# Ranked variants of a nanobody against a putative limonene-1,2-epoxide hydrolase

A lone arginine, on a strand near a glycine-rich helix and loop, was the most distinctive residue of the site examined here. The target was a putative limonene-1,2-epoxide hydrolase from Ilumatobacteraceae, and the binder was a 122-residue nanobody (VHH). Every structure and binding outcome below was computed, and none was measured.

Target sequence: MTPLETVNDFMKRFCSGDLDHACELVTDDVEYDNVPMGKNFGPEGIKAFAGGMTGGFDSVEFIVEREAATGNIVMNERIDRFVRGEQVFDLAVVGVFEVTDDGKISLWRDYFDMGPVNEMMAALAG

Starting binder sequence: EVQLVESGGGLVQPGGSLRLSCAASGFILIYGDMSWVRQAPGKGLEWIGRILFFLITDYNPSLKSLVTISRDNSKNTLYLQMNSLRAEDTATYYCARGYGPLRFDIGRLDIWGQGTTVTVSS

In silico complex, binder last:
Amino acid sequence: MTPLETVNDFMKRFCSGDLDHACELVTDDVEYDNVPMGKNFGPEGIKAFAGGMTGGFDSVEFIVEREAATGNIVMNERIDRFVRGEQVFDLAVVGVFEVTDDGKISLWRDYFDMGPVNEMMAALAG
Amino acid sequence: EVQLVESGGGLVQPGGSLRLSCAASGFILIYGDMSWVRQAPGKGLEWIGRILFFLITDYNPSLKSLVTISRDNSKNTLYLQMNSLRAEDTATYYCARGYGPLRFDIGRLDIWGQGTTVTVSS
Repeated sequence: MTPLETVNDFMKRFCSGDLDHACELVTDDVEYDNVPMGKNFGPEGIKAFAGGMTGGFDSVEFIVEREAATGNIVMNERIDRFVRGEQVFDLAVVGVFEVTDDGKISLWRDYFDMGPVNEMMAALAG
Repeated sequence: EVQLVESGGGLVQPGGSLRLSCAASGFILIYGDMSWVRQAPGKGLEWIGRILFFLITDYNPSLKSLVTISRDNSKNTLYLQMNSLRAEDTATYYCARGYGPLRFDIGRLDIWGQGTTVTVSS
């Protein structure tokens, strides 16, 4: 699989909610960097962070608007859509990924603004 | 190194209230899937509830009228407020970090504190 196909498969698995299956596509020391929030490492780090961020939603969808790959580097511009009941929240994200020669993601770095995240928190709390 | 340390346990009279604390180190607690769990003497584990980043809370239906889970971001600390305590609430109380986006399952708690003991007795 190409690096681009690997990243897209990972994101599909992630949004399915089966993070054990998604983490079959990452290295043991993968860096998961949510730039405004901090870094987590390994499959354990991805699962723990994803649990906290997505665990109260009915669904999460990564809507890719643009994507590109050069060598082992993949980038995408996307909307991450979070749904809880009738509430829908969209977060604009740019992701940067690195993929190893043996087809595993070693870096997942997401850039996004905390403003919309803070608005989501306020809306869900009250 | 990821660690969770509970505190605030002790002896309390029936009808009383108590707030337990869970200090986290080695990760940013507010981004985690954080649960409270208890174990009464000679009994199995009983899940109390959890709090998620967006302040979404899930509680064990049998306990939800007695407890409130909260956190203090500036102190990287999770809290369990317990009210109207009864003798059957005597237990060791643990905080734990879950993993994965699935609905809570006690088998998905991977980092545990050492526990703090609450005794409800006159």

Each mutant was made from, and compared with, the current lead, meaning the best design up to that point. Residues were numbered sequentially along each chain, without an antibody numbering scheme.

## 1. I56L and P101A

Next to the current lead, which was the starting design, the I56L and P101A mutant was predicted to bind the target worse. Neither design could be placed reliably on the target, so contacts offered no explanation. The first edit moved a side-chain branch in CDR2 and the second removed a backbone-restraining ring in CDR3, but their effects could not be separated.

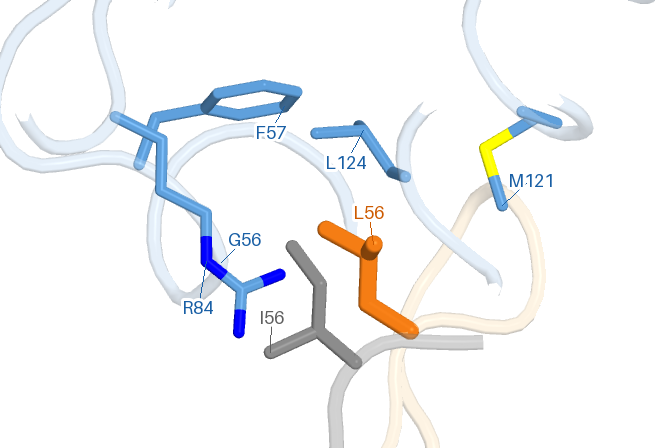
Binder edit I56L, with the old side chain in gray, the new one in orange, and target residues G56, F57, R84, M121 and L124 in blue. Here and below, any dashes link polar atoms that lie close in one sampled model; only those that persist from model to model count as bonds in the text.

## 2. F53W

Relative to the current lead, F53W made the nanobody a poorer predicted binder. This CDR2 position remained aromatic but acquired a larger ring system and a hydrogen-bond donor. The extra bulk may have been hard to accommodate, although there was no dependable pose before or after the edit to show it.

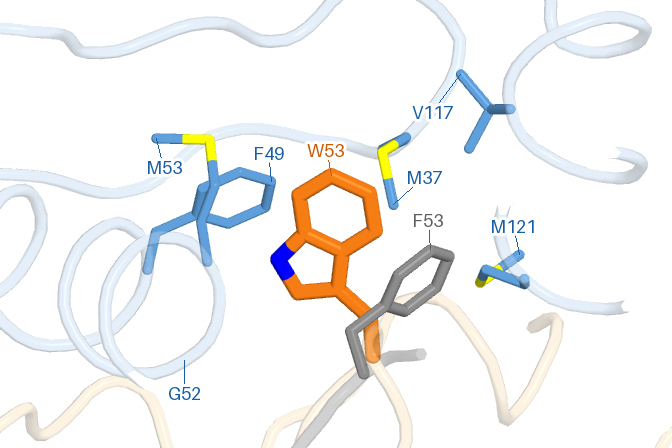
Binder edit F53W with target residues M37, F49, G52, M53, V117 and M121.

## 3. F53W and D110S

With F53W and D110S, the modelled complex seemed more loosely bound than that of the current lead. Removing a negative charge from CDR3 thus failed to turn the tryptophan mutant into an improvement. The binding mode remained uncertain, and D110S was not examined alone.

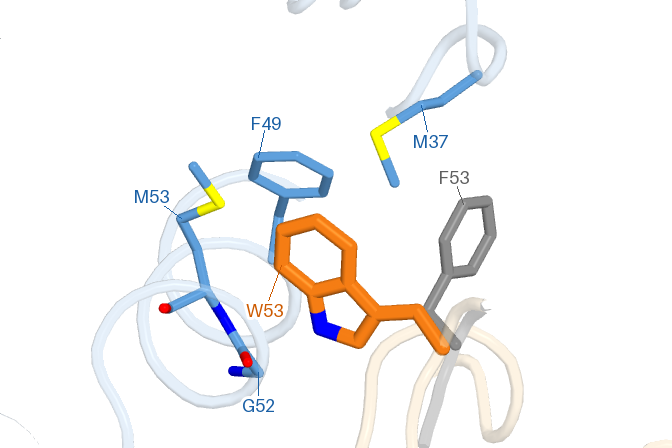
Binder edit F53W with target residues M37, F49, G52 and M53, the old binder superposed on the new pose.

## 4. F54N

Applied to the current lead, F54N disfavored predicted binding. A large hydrophobic ring in CDR2 gave way to a small polar amide. Loss of nonpolar surface was a plausible cause, but neither model was certain enough to assign contacts.

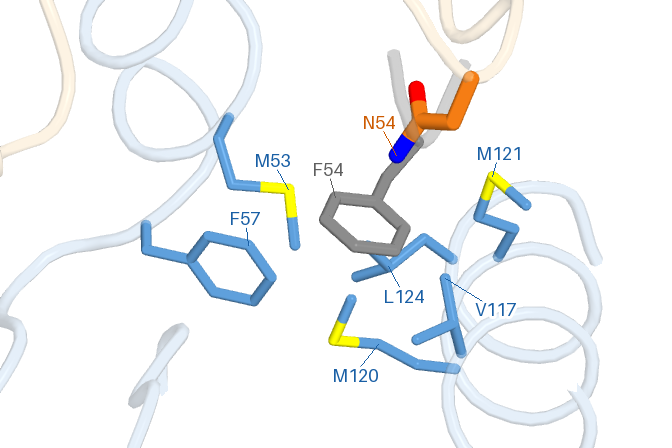
Binder edit F54N with target residues M53, F57, V117, M120, M121 and L124.

## 5. F54Y

Compared with the current lead, the F54Y mutant was also computed to bind worse. Tyrosine preserved the ring and added only a hydroxyl, which, together with the asparagine result, suggested that polarity was unwelcome at binder position 54. No trustworthy pose was available to check this, and the starting design remained the lead.

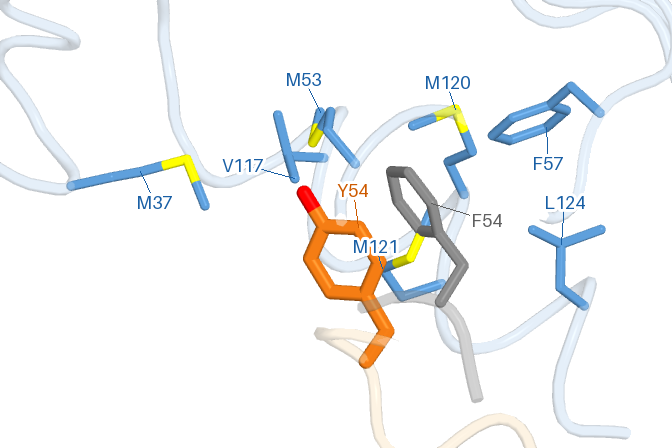
Binder edit F54Y with target residues including M53, F57, V117, M120 and L124.

## 6. L102F

Relative to the current lead, L102F produced a better predicted binder. Whereas the leucine design had no reliable placement, the mutant adopted a defined pose, with its CDR3 phenylalanine against target G17, T54, D58, S59 and V60.

A flat ring can lie closely over the backbone exposed at a glycine and along a neighboring strand, and it probably filled this space better than a branched leucine. L102F was carried forward.

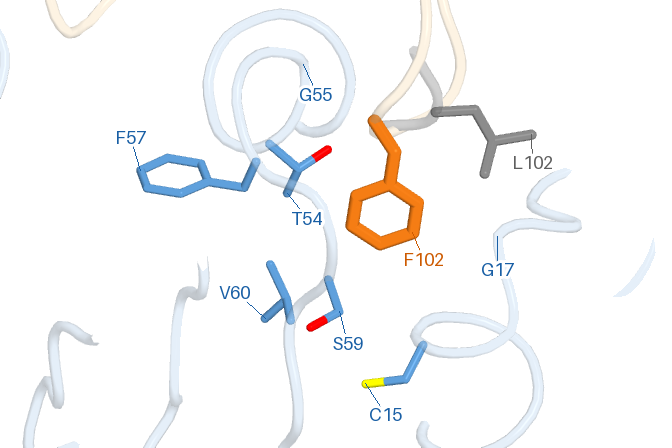
Binder edit L102F with target residues including G17, T54, S59 and V60, the old binder superposed on the new pose.

## 7. R50G

With R50G, the predicted complex seemed far more loosely bound than that of the current lead. Binder R50, in CDR2, had only grazed target G55 and G56, yet the mutant could no longer be positioned with confidence.

Such light contact did not explain so large a loss. The arginine may have supported neighboring binder loops, or glycine may have made the start of CDR2 too flexible.

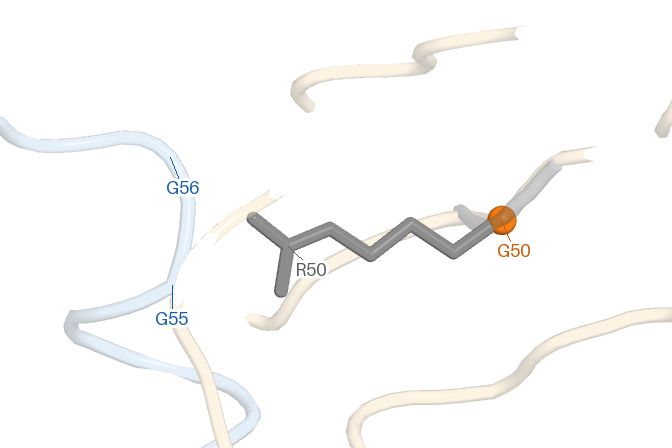
Binder edit R50G with target G55 and G56, the mutant superposed on the earlier design's pose.

## 8. L52M and Y99W

Introduced into the current lead, L52M and Y99W strongly disfavored predicted binding. Binder L52 in CDR2 had rested on target G52 and G55, while binder Y99 in CDR3 had lain against target K47. The mutant had no well-defined pose.

Glycines leave a shallow helix surface that may suit compact leucine better than flexible methionine, and tryptophan may have been too bulky beside the lysine. Either edit, or both, could have been responsible.

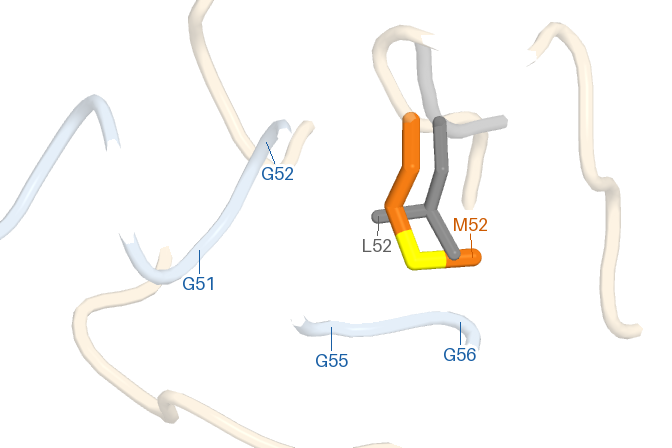
Binder edit L52M with target residues G51, G52, G55 and G56.

## 9. G32S and F102Y

Next to the current lead, the G32S and F102Y mutant was expected to bind far worse. Binder G32 in CDR1 had brushed target A48 and G52, and binder F102 had occupied the patch formed by target G17, T54 and D58 to V60. After the edits, the pose became unreliable.

Both edits introduced a hydroxyl, which needs room and is costly to bury without a hydrogen-bond partner. That could have mattered at either position, and the pairing left the cause unresolved.

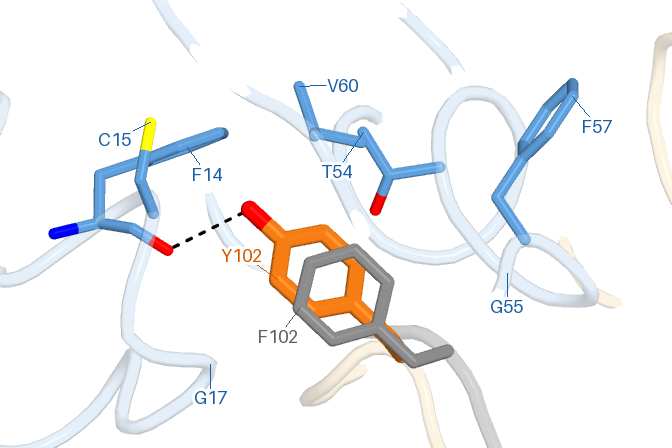
Binder edit F102Y with target residues including F14, C15, G17, T54 and V60.

## 10. Y31S

Relative to the current lead, Y31S made the nanobody a far poorer predicted binder. The CDR1 tyrosine had packed against target M37 and F49, whereas the serine mutant lacked a credible placement. Serine retained a hydroxyl but lost the ring and its reach, suggesting that this methionine and phenylalanine surface needed a substantial side chain to cover it.

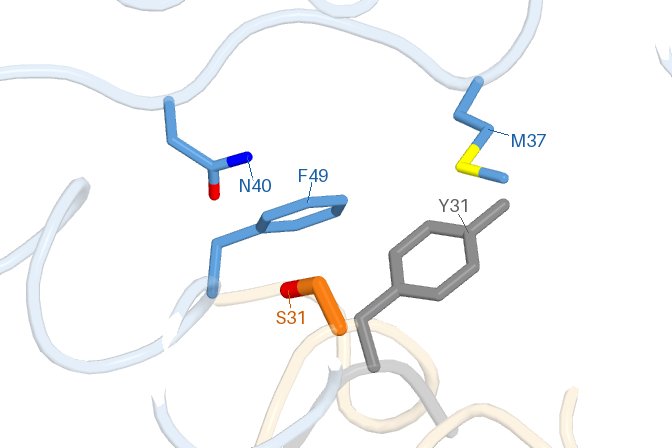
Binder edit Y31S with target residues M37, N40 and F49.

## 11. F54V

With F54V, the computed complex appeared much more loosely bound than that of the current lead. Binder F54 had sat in a hydrophobic pocket lined by target M53, F57, V117, M120, M121 and L124. With valine, no dependable pose remained.

Valine is nonpolar but was probably too short to fill the pocket. Taken with F54N and F54Y, this implied a need for both the size and the nonpolar character of phenylalanine.

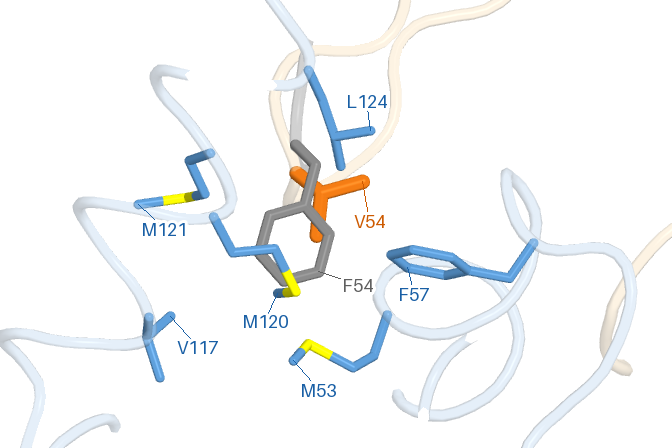
Binder edit F54V with target residues M53, F57, V117, M120, M121 and L124.

## 12. D33Q and L55G

Applied to the current lead, D33Q and L55G favored predicted binding. In CDR1, binder D33 had simply rested against target G51, whereas Q33 formed a hydrogen bond to that residue's backbone. In CDR2, binder L55 had contacted target M121 and A125; the glycine replacing it instead made a main-chain hydrogen bond with the backbone of target G126. Elsewhere, binder D58 gained a salt bridge with target R84, the backbone of binder P101 bonded to target T54, and binder R103 settled against target G56.

Glutamine can donate a hydrogen bond to an exposed carbonyl, which charged aspartate cannot, and glycine may have let CDR2 approach the end of the target chain. Neither edit could be credited alone, and both were carried forward.

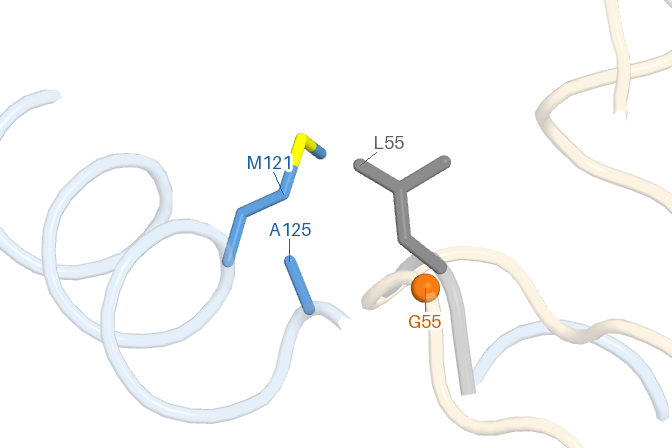
Binder edit L55G with target residues M121 and A125.

## 13. Q33I

Beside the current lead, the Q33I mutant was predicted to bind far worse. The edit removed the amide that had bonded to the backbone of target G51, and the binder's placement became uncertain. Both aspartate and glutamine had been compatible with a defined pose, so a polar side chain seemed to suit this exposed backbone better than a branched hydrocarbon.

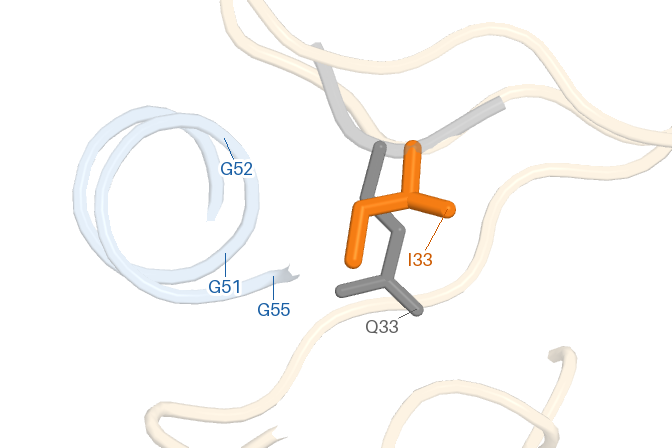
Binder edit Q33I with target residues G51, G52 and G55.

## 14. G32Y

Relative to the current lead, G32Y yielded a poorer predicted binder. Binder G32 had made only glancing contact with target G52, while tyrosine hydrogen-bonded to target N40 and lay against target A48 and F49. Binder F102 also gained contact with target C15.

However, binder G55 and T57 lost their hydrogen bonds with target G126, and binder D58 lost its salt bridge with target R84. The added bulk in CDR1 may have shifted the nanobody, creating local contacts at the expense of those made by CDR2.

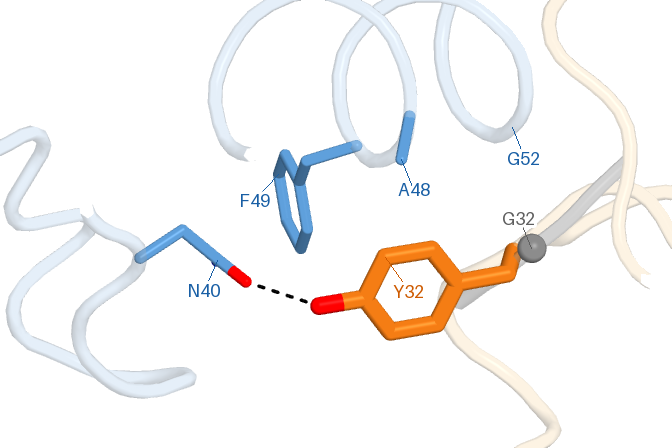
Binder edit G32Y with target residues N40, A48, F49 and G52.

## 15. Y31M and P101N

With Y31M and P101N, the modelled complex seemed less tightly bound than that of the current lead. Binder M31 kept the tyrosine's contacts with target M37 and F49 and added target G38. Binder N101, like the proline, touched target G17 and L19. It also hydrogen-bonded to the backbone of target G17, and bonded to target T54 through its side chain where proline had used its backbone.

Elsewhere, binder I30 reached target M121 and binder F53 reached target F49. Against this, binder Q33 and G55 lost their hydrogen bonds to target G51 and G126, respectively, and binder F54 drew away from target V117. These losses may have outweighed the gains, though neither edit could be singled out.

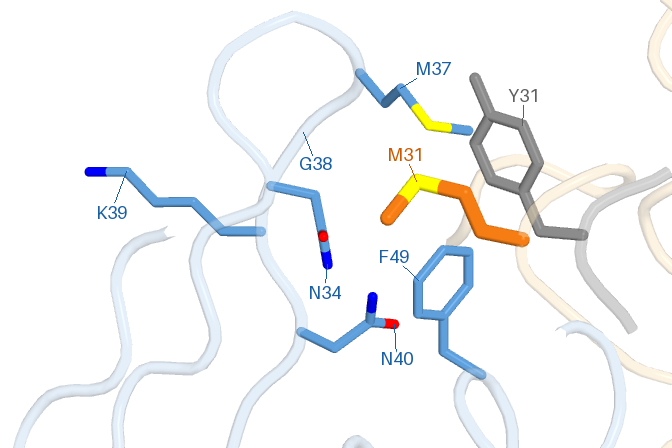
Binder edit Y31M with target residues including M37, G38, N40 and F49.

## 16. F54Y and P101L

Added to the current lead, F54Y and P101L disfavored computed binding. Binder Y54 retained most of the phenylalanine's pocket contacts but lost target V117. Binder L101 preserved the proline's interactions with target G17, L19 and T54, and added contact with target A50 and a main-chain hydrogen bond with target G55. Meanwhile, binder G55 and T57 no longer bonded to target G126.

A hydroxyl in the hydrophobic pocket could have displaced CDR2, consistent with the earlier result for F54Y alone. A contribution from P101L could not be excluded.

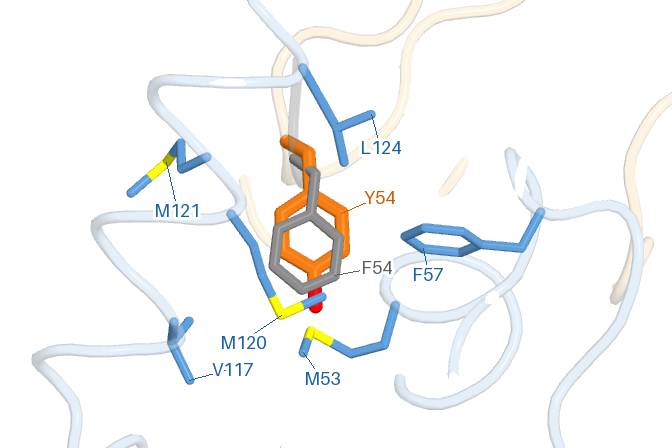
Binder edit F54Y with target residues M53, F57, V117, M120, M121 and L124.

## 17. F104R

Next to the current lead, the F104R mutant was predicted to bind the target better. This CDR3 position made only marginal contact with target D58 before and after the edit, so contacts did not account for the gain. A positive charge near that aspartate may have helped at a distance, or arginine may have better suited a position at the rim of the interface. F104R was carried forward.

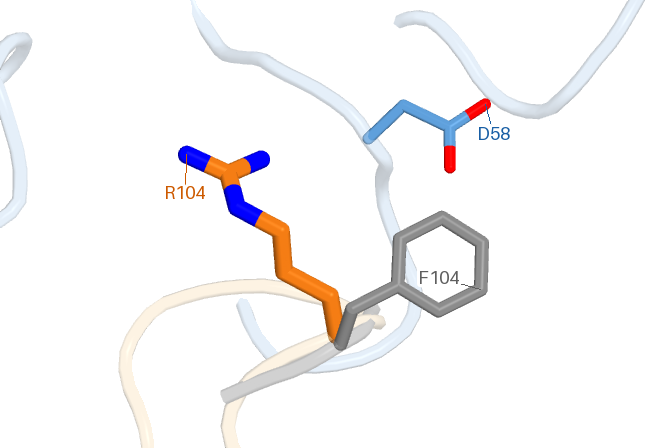
Binder edit F104R with target residue D58.

## 18. P101G

Relative to the current lead, P101G made the nanobody a poorer binder in the predictions. Proline had packed against target G17 and L19 and bonded through its backbone to target T54, whereas glycine merely skimmed target L19, G51 and T54.

Binder G100 and R103 gained main-chain hydrogen bonds with target K47 and G56, respectively, and binder F102 exchanged contact with target D58 for target T54. Binder R50 lost its bond to the backbone of target G55, and binder L52 parted from target G56. Proline probably supplied both packing and a restrained loop shape, in keeping with the poorer results for the double mutants carrying alanine, asparagine or leucine here.

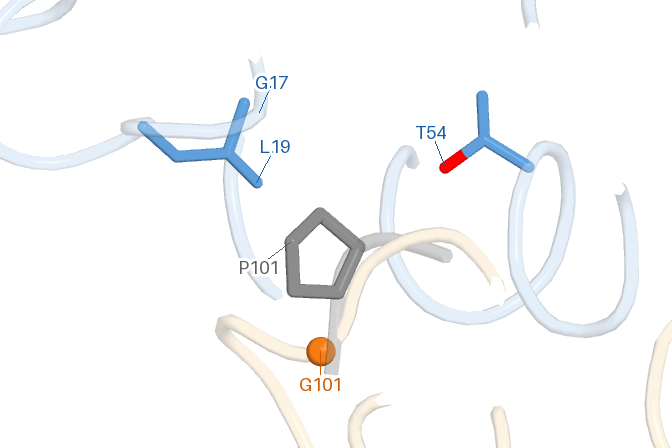
Binder edit P101G with target residues G17, L19 and T54.

## The final design and the target's preferences

The best design was mutant 17, which carried D33Q, L55G, L102F and F104R. It was predicted to bind far better than the starting design, although its interface was modelled with only moderate confidence.

Final binder sequence: EVQLVESGGGLVQPGGSLRLSCAASGFILIYGQMSWVRQAPGKGLEWIGRILFFGITDYNPSLKSLVTISRDNSKNTLYLQMNSLRAEDTATYYCARGYGPFRRDIGRLDIWGQGTTVTVSS

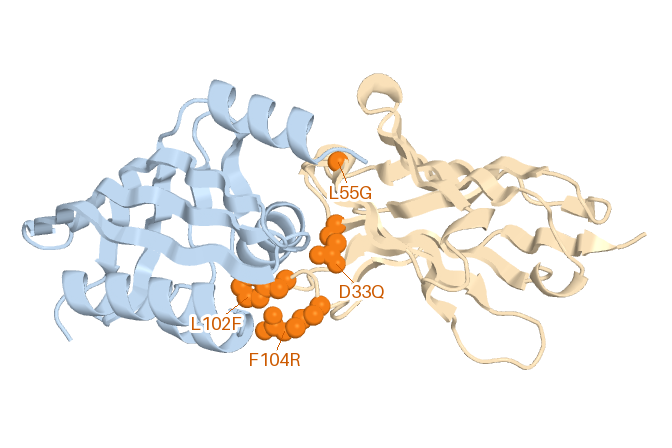
The whole final complex, with the target in pale blue, the binder in pale orange and the side chains that differ from the start as orange spheres.

The predictions favored aromatic side chains on separate patches of the target. Binder F54 filled the pocket between target M53, F57 and the helix spanning V117 to L124, flanked by binder F53 and I56. Binder F102 lay between target C15, G17 and the strand from D58 to V60, and binder Y31 covered target M37 and F49.

Around these, the models favored polar groups able to meet exposed target backbone. Binder Q33 and R50 bonded to target G51 and G55, respectively, while binder G55 and T57 engaged target G126. Salt bridges joined binder D58 to target R84 and binder R103 to target D58. The preferred binder also kept glycine at position 32 and proline at 101, and had arginine in place of phenylalanine at 104.

The predictions argued against shrinking binder Y31, R50 or F54, adding polarity at position 54, placing isoleucine at 33, enlarging G32 or F53, or loosening CDR3 at 101. New local contacts did not improve predicted binding when they came at the cost of the hydrogen bonds between CDR2 and the target backbone.